# Tuning a minibinder against a mycobacterial GntR-type protein

The target is an HTH gntR-type domain-containing protein from Mycobacterium sp. NAZ190054.

Target sequence: MMREMIVSGEVGPGQQLKQRDLAARFGVSQTPIREALRRLEAEGLVVNDINRGATVALSRRTAAEDHGQVRASLESLAARLAAQQITAEEVDELRSMNAIMAVMNENHPGYAAANQRFHFKICEYARTPILMSLMRMMWQSILLGPMSTRAHRESWLQHERLIDALAAHDGQLAARIVYEHVLGHPPEGDFF

Starting minibinder: PSEVQRILAEFKEAKRRGDQLAIMLALTKLSAAYIRMVEDGLAGDSDPREEFVRVLREMERDLQ

Backbone model:
């Protein structure tokens, strides 16, 4: 797929993507190539320029990166709001959920669902129905692969630090921890 | 048309075509608009929250 050419660096930022050349390379007509380029443009990997046609995007903000950064910001907001209101009982529930994840091995088939439930529980404690609806829709996107290559144990430790921040009612710290947990790196520029 | 109405139109067209990436982008734009609303603190000055909620509910129903 053409996505692999861009991700691997075979076709770099600013390079022109000529439909005729791609059609010849993949042994297809230009129709499926146009559709693929349109999809890549929607992902932010391709930019259509009136004078140059389709080119590999120069921006570091692809559609997938935009989605990831927005999701990280949304979950950070949830953590900030939850920290304001979270009760000791709710903290205990989060710790119990994280303890269950801690005994799962790296390839446990239930880990992804358990991790999702943990983050949605934090959003539930934010007590903001709009935010819950947005999170639900964003999490169900099939274009969201893992945003981090972090080891399973490292993720568990980040959850523990998050719970500690929530228990301390430190919304700013909780939001930062969630952002780094979701995106795999600290926020660029001013946070919130 | 307002920003959220443009997002809704993009979503409906994407759904009609079965374009999963375009659906994701519309959801991303709606979420970004929400974050800006919260950061700006402007939700109480006009009725953007009501329009936002209506669009959100429509998109949510269509995804189920």
């Amino acid at each position: 797929m053409m996505r692999e050419m861009i991700v691997s660096g075979e076709v770099g930022p600013g390079q022109q993507l000529k439909q005729r050349d791609l059609a010849a390379r993949f042994g297809v007509s230009q129709t499926p190539i146009r559709e693929a380029l349109r999809r890549l443009e929607a992902e932010g990997l391709v930019v259509n320029d009136i004078n140059r046609g389709a080119t590999v995007a120069l921006s570091r903000r692809t559609a997938a990166e935009d989605h990831g950064q927005v999701r990280a910001s949304l979950e950070s907001l949830a953590a900030r709001l939850a920290a304001q209101q979270i009760t000791a009982e709710e903290v205990d529930e989060l710790r119990s959920m994280n303890a269950i994840m801690a005994v799962m091995n790296e390839n446990h088939p239930g880990y992804a669902a358990a991790n999702q439930r943990f983050h949605f529980k934090i959003c539930e404690y934010a007590r903001t129905p709009i935010l819950m609806s947005l999170m639900r829709m964003m999490w169900q996107s099939i274009l969201l692969g893992p945003m981090s290559t972090r080891a399973h144990r490292e993720s568990w430790l980040q959850h523990e630090r998050l719970i500690d921040a929530l228990a301390a009612h430190d919304g700013q710290l909780a939001a930062r921890i969630v952002y780094e947990h979701v995106l795999g790196h600290p926020p660029e520029g001013d946070f919130f | 048309p307002s920003e959220v109405q443009r997002i809704l139109a993009e979503f409906k067209e994407a759904k009609r075509r079965g374009d999963q990436l375009a659906i994701m982008l519309a959801l991303t734009k709606l979420s970004a608009a929400y974050i800006r609303m919260v950061e700006d603190g402007l939700a109480g000055d006009s009725d953007p929250r009501e329009e936002f909620v209506r669009v959100l509910r429509e998109m949510e129903r269509d995804l189920q």

All structures and effects described here come from computation, and none was measured in an experiment.

## Step 1: Val38Lys + Met59Leu

The binder's Val38, on helix 2, rested against the target's Leu77, while Met59, on helix 3, only grazed the target's Met137. The double mutant was predicted to bind far more weakly than the starting design, and it could not be placed reliably on the target. A charged lysine beside a greasy leucine is a plausible cause, though the two mutations were not separated.

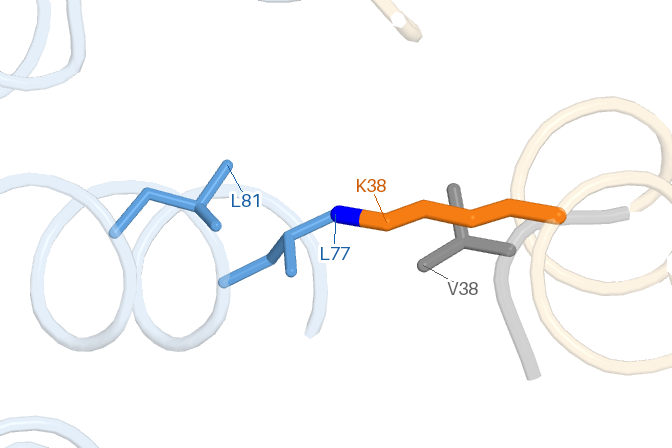
Val38Lys near the target's Leu77 and Leu81, overlaid on the earlier pose, with the old side chain gray, the new one orange and target residues blue. Here and below, any dashes link polar atoms that lie close in one sampled model; a bond that most other predictions lack is treated as absent in the text.

## Step 2: Thr28Leu

Thr28, on the binder's helix 2, lay against the target's Val70. Leucine here was predicted to diminish binding. It still touched Val70, and the binder's Phe52 picked up the target's Ile130, but the binder's Leu25 and Val38 lost their contacts with Ala63 and Leu77. The larger side chain may have nudged the helix out of place.

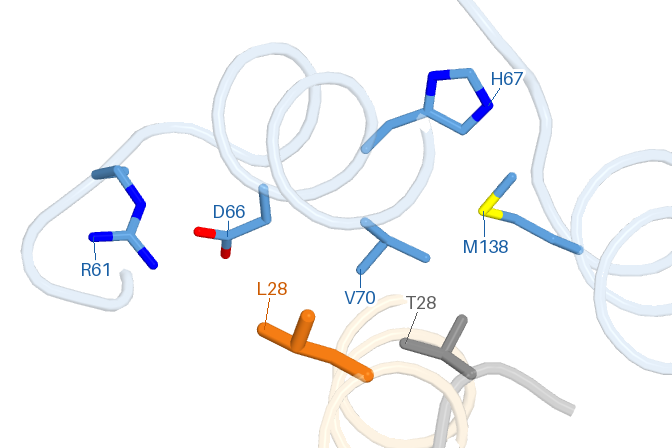
Thr28Leu among the target's Asp66, His67, Val70 and Met138.

## Step 3: Met24Val + Ile35Val

Both positions are on the binder's helix 2. Met24 reached the target's Ala63, His67, Ser141 and Leu143, and Ile35 sat on its Ser73 and Leu74. The variant was expected to be a weaker binder. Val24 kept only Ser141, Val35 kept only Leu74, and the binder's Leu25 came away from Ala63. Thinner packing at 35 or valine's poor fit to a helix could be responsible.

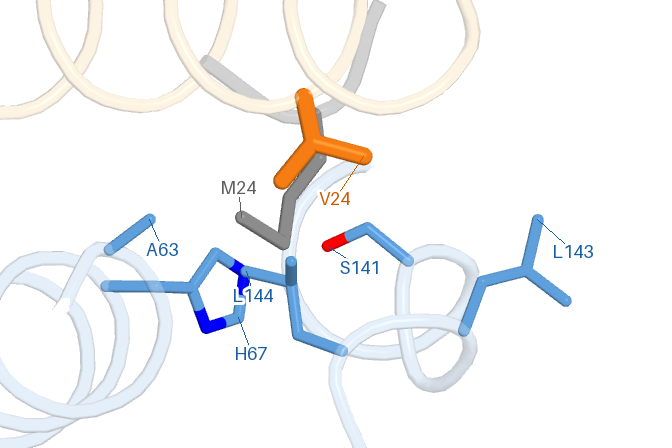
Met24Val with the target's Ala63, His67, Ser141 and Leu143.

## Step 4: Glu39Leu + Leu56Phe

The binder's Glu39, on helix 2, brushed the target's Phe192. Leu56, on helix 3, nestled among the target's Ile130, Ser133, Leu134 and Met137. Together the mutations were predicted to diminish binding sharply, leaving no dependable model of the complex. A rigid ring may be too bulky for the space around 56, although Glu39Leu could share the blame.

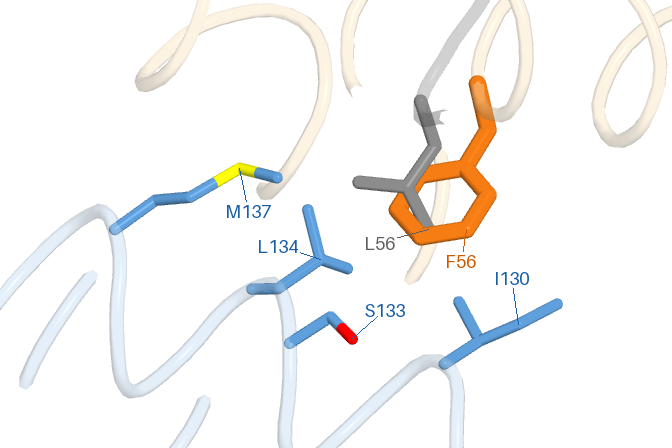
Leu56Phe with the target's Ile130, Ser133, Leu134 and Met137.

## Step 5: Glu60Asn

Glu60, on the binder's helix 3, formed a hydrogen bond with the target's Ser133 and a salt bridge with Arg136, and also leaned on Met137. With asparagine, the design was predicted to bind much more weakly, and its position on the target became uncertain. Asparagine is shorter and neutral, so it cannot form a salt bridge and may not reach the serine.

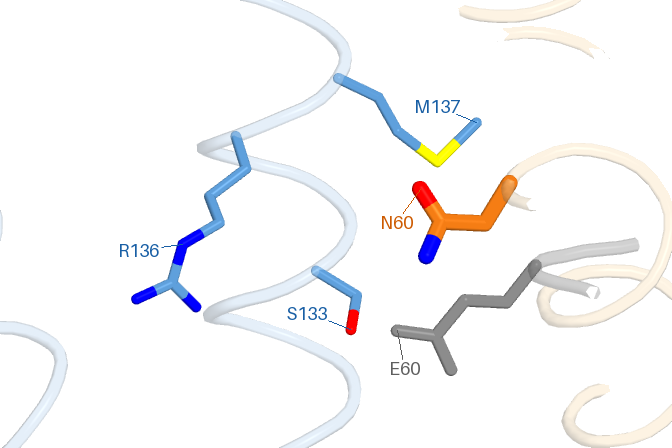
Glu60Asn beside the target's Ser133, Arg136 and Met137.

## Step 6: Leu21Ile + Glu60Lys

The binder's Leu21, on helix 2, touched the target's Ala42 and Glu43, and Glu60 had its polar links to Ser133 and Arg136. A far weaker binder was expected from this pair, again with no trustworthy placement. Lysine would bring a positive charge near Arg136. Together with step 5, this suggests that position 60 favors an acid, though the share of Leu21Ile is unknown.

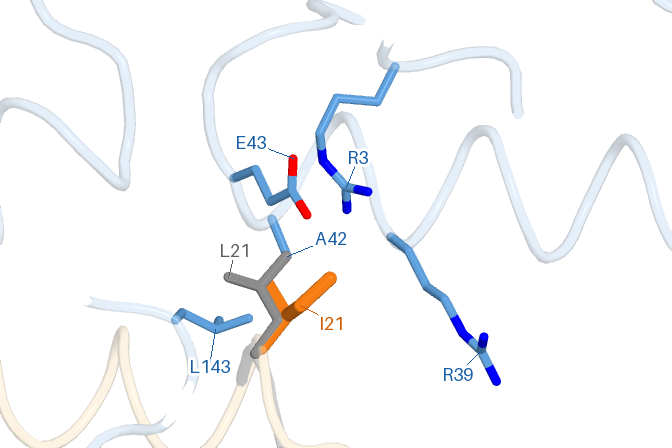
Leu21Ile overlaid on the earlier pose, near the target's Arg39, Ala42, Glu43 and Leu143.

## Step 7: Met24Ala

The binder's Met24 stretched across the target's Ala63, His67, Ser141 and Leu143. Trimming it to alanine was predicted to boost binding, and this variant became the working design.

Ala24 touched only Leu143, so added contact does not explain the gain. Alanine favors helices and may let the binder settle more comfortably here. The weaker prediction in step 3 therefore probably came from valine's branched shape or from Ile35Val, and not simply from removing methionine.

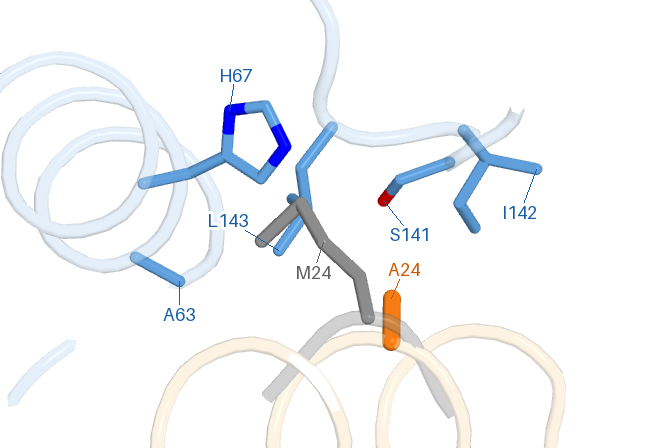
Met24Ala with the target's Ala63, His67, Ser141 and Leu143.

## Step 8: Phe52Ala

In the working design, the ring of Phe52 on helix 3 covered the target's Ile130 and Leu134. The alanine variant was predicted to bind far more weakly. Ala52 made no lasting contact, and the binder's Leu30 and Ser31 also lost hold of the target's Leu134 and Met138. The ring probably both buries hydrophobic surface and supports the neighboring helix.

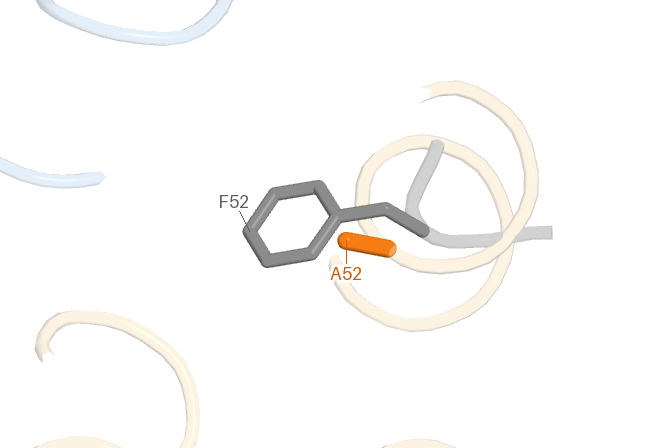
Phe52Ala, with the old binder overlaid on the new pose and no target residue near enough to draw.

## Step 9: Ala22Leu + Ser31Ala

On the binder's helix 2, Ala22 had no consistent partner, and Ser31 by now lay against the target's Met138. This pair was expected to make a stronger binder, and both mutations entered the working design.

Leu22 reached the target's Leu58, as did the binder's Leu21, while Ala31 stayed on Met138. The binder's Leu25 lost Ala63, and its Arg17 came near the target's like-charged Arg52. New hydrophobic contact at 22 and removal of a hydroxyl from greasy surroundings at 31 could each have helped.

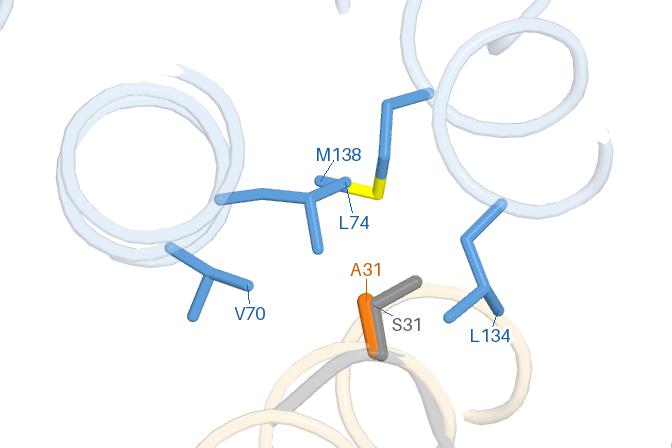
Ser31Ala with the target's Val70, Leu74, Leu134 and Met138, the old binder overlaid on the new pose.

## Step 10: Asp47Glu

Asp47, on the binder's helix 3, had no regular contact with the target. Predicted binding was essentially unchanged with glutamate, so the working design kept aspartate. Glu47 also stayed clear of the target, which fits a mild swap that preserves charge outside the interface.

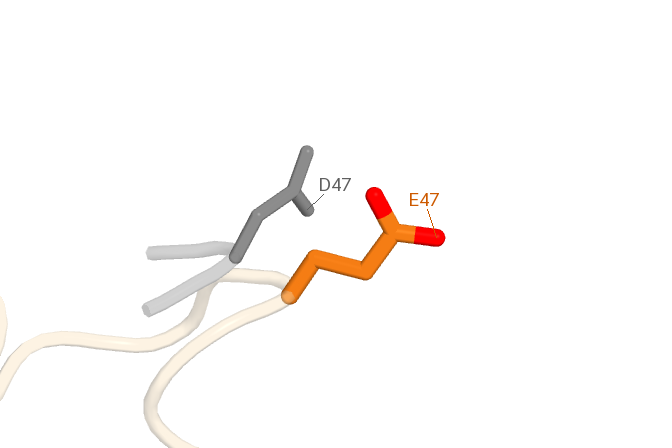
Asp47Glu, with no target residue near enough to draw.

## Step 11: Gln20Trp + Ala32Trp

On the binder's helix 2, Gln20 skimmed the target's Ile142 and Ala32 sat against its Val70. The two tryptophans were predicted to diminish binding greatly. Trp20 merely grazed Leu144, while Trp32 touched Val70 and Ser73. Other contacts shifted: the binder's Ala31 traded Met138 for Leu74, its Tyr34 lost Leu77, and its Thr28 and Leu56 gained Asp66 and Leu134. A large ring at 32 may have displaced the helix, but neither mutation was tried alone.

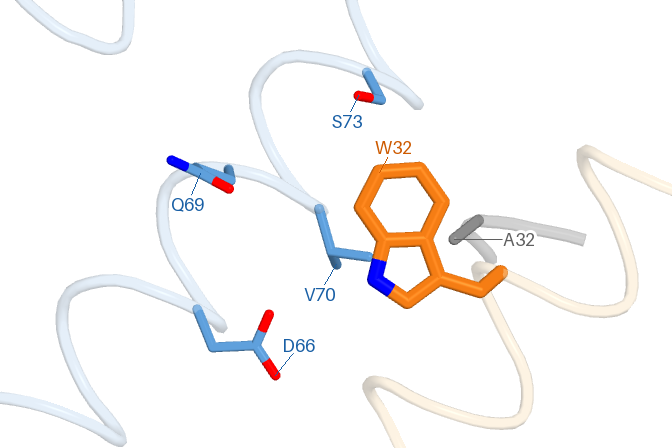
Ala32Trp with the target's Asp66, Gln69, Val70 and Ser73.

## Step 12: Ile35Phe + Val38Phe

Ile35 and Val38, a turn apart on the binder's helix 2, met the target's Ser73 and Leu74, and its Leu77, respectively. With both changed to phenylalanine, the design was expected to be a much weaker binder. Phe35 kept Ser73 but swapped Leu74 for Leu77, Phe38 reached Leu77 and Leu81, and the binder's Ala31 gained Leu74. The rings found partners, yet perhaps fit this surface less snugly than compact side chains.

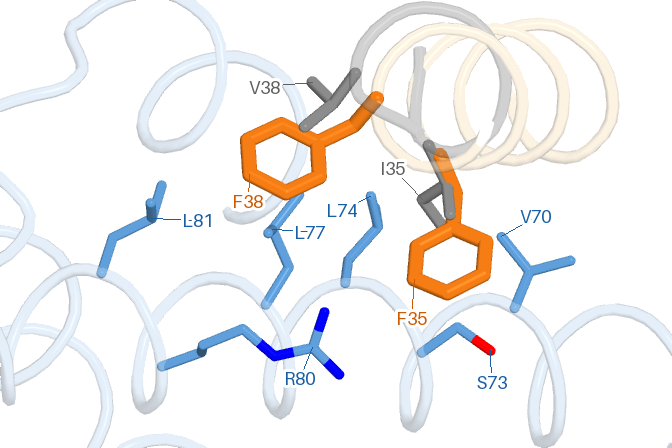
Ile35Phe + Val38Phe with the target's Ser73, Leu74, Leu77 and Leu81.

## Step 13: Leu21Val + Leu22Ala

Both binder leucines touched the target's Leu58, and Leu21 also lay against its Arg60. The shortened variant was predicted to bind more weakly. Val21 made only glancing contacts, including with Ile142 and Leu143, and Ala22 made no steady ones. The binder's Glu60 lost Met137, while its Arg17 moved away from the target's Arg52. As in step 9, packing on Leu58 appears useful, though neither leucine can be credited alone.

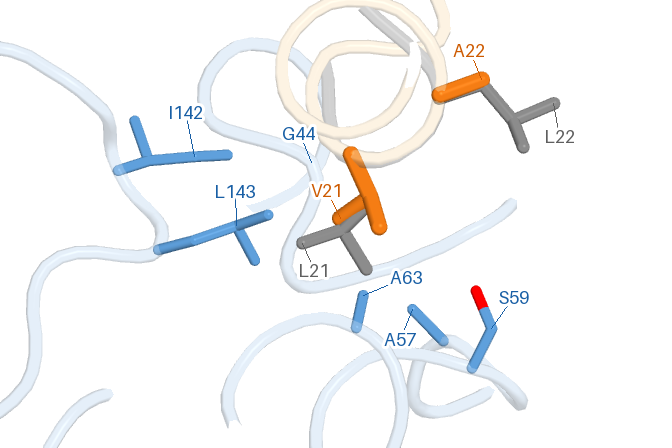
Leu21Val + Leu22Ala with the target's Ser59, Ala63, Ile142 and Leu143, the old binder overlaid on the new pose.

## Step 14: Met59Ile

The binder's Met59 made only faint contact with the target's Met137. With isoleucine, the design was predicted to bind more tightly, and the mutation joined the working design. Ile59 was just as marginal a partner for Met137, and the binder's Glu60 stopped resting on that residue, so the contacts do not explain the improvement. Tolerance of isoleucine here hints that Val38Lys was the main problem in step 1, although leucine may behave differently.

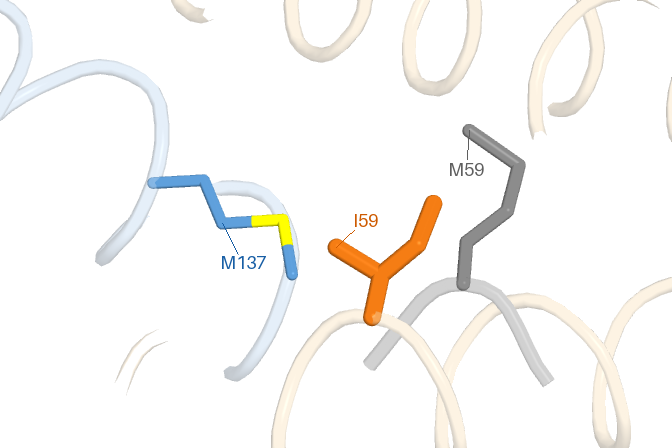
Met59Ile beside the target's Met137.

## Step 15: Leu27His + Leu56Met

The binder's Leu27, on helix 2, pressed on the target's Met137, while Leu56 contacted Ile130, Ser133 and Met137. These mutations were predicted to diminish binding severely and were dropped. His27 stayed on Met137, and Met56 exchanged Ile130 for Leu134. A polar histidine or a more flexible methionine could each suit this hydrophobic patch less well than leucine.

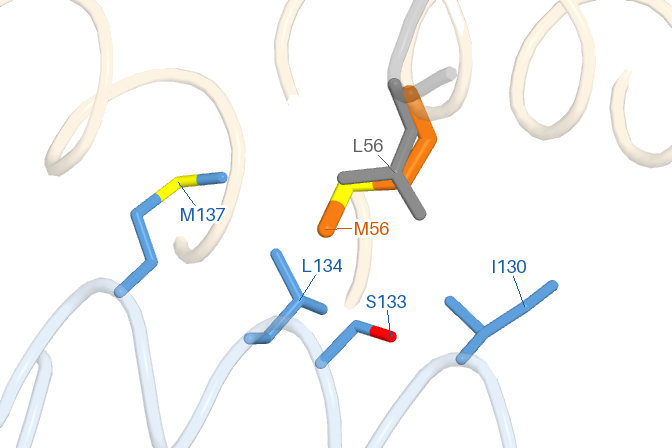
Leu56Met with the target's Ile130, Ser133, Leu134 and Met137.

## What this target wants from a binder

The best design came from step 14 and carried Ala22Leu + Met24Ala + Ser31Ala + Met59Ile. It was predicted to bind far more tightly than the starting design, with a confidently modelled interface.

Final minibinder: PSEVQRILAEFKEAKRRGDQLLIALALTKLAAAYIRMVEDGLAGDSDPREEFVRVLREIERDLQ

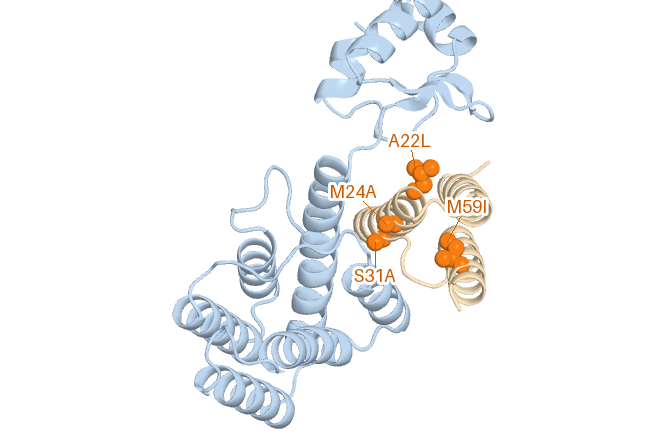
The final complex, with the target pale blue, the binder pale orange and the side chains that differ from the start as orange spheres.

The predictions favor a mostly hydrophobic face built from binder helices 2 and 3. Phe52 and Leu56, joined by Leu27, Leu30, Tyr34 and Val53, cover the target's patch of Ile130, Leu134 and Met137. A large hydrophobic side chain at 52 has the most direct support. Beside this patch, the predictions favor glutamate at 60, which in the final model kept its hydrogen bond to the target's Ser133, though not the initial salt bridge.

Along helix 2, they favor leucines at 21 and 22 against the target's Leu58, small residues at 24, 28, 31 and 32 facing Leu143, Val70 and Met138, and compact aliphatic ones at 35 and 38 against Leu74 and Leu77. At the edge of the interface, isoleucine is preferred to methionine at 59.

The changes to avoid, by these predictions, are shrinking Phe52, removing the acid at 60 and enlarging Thr28 to leucine. Aromatic bulk at 32, 35, 38 or 56 and polar or charged groups at 27 or 38 also look unfavorable, though that evidence comes only from paired mutations.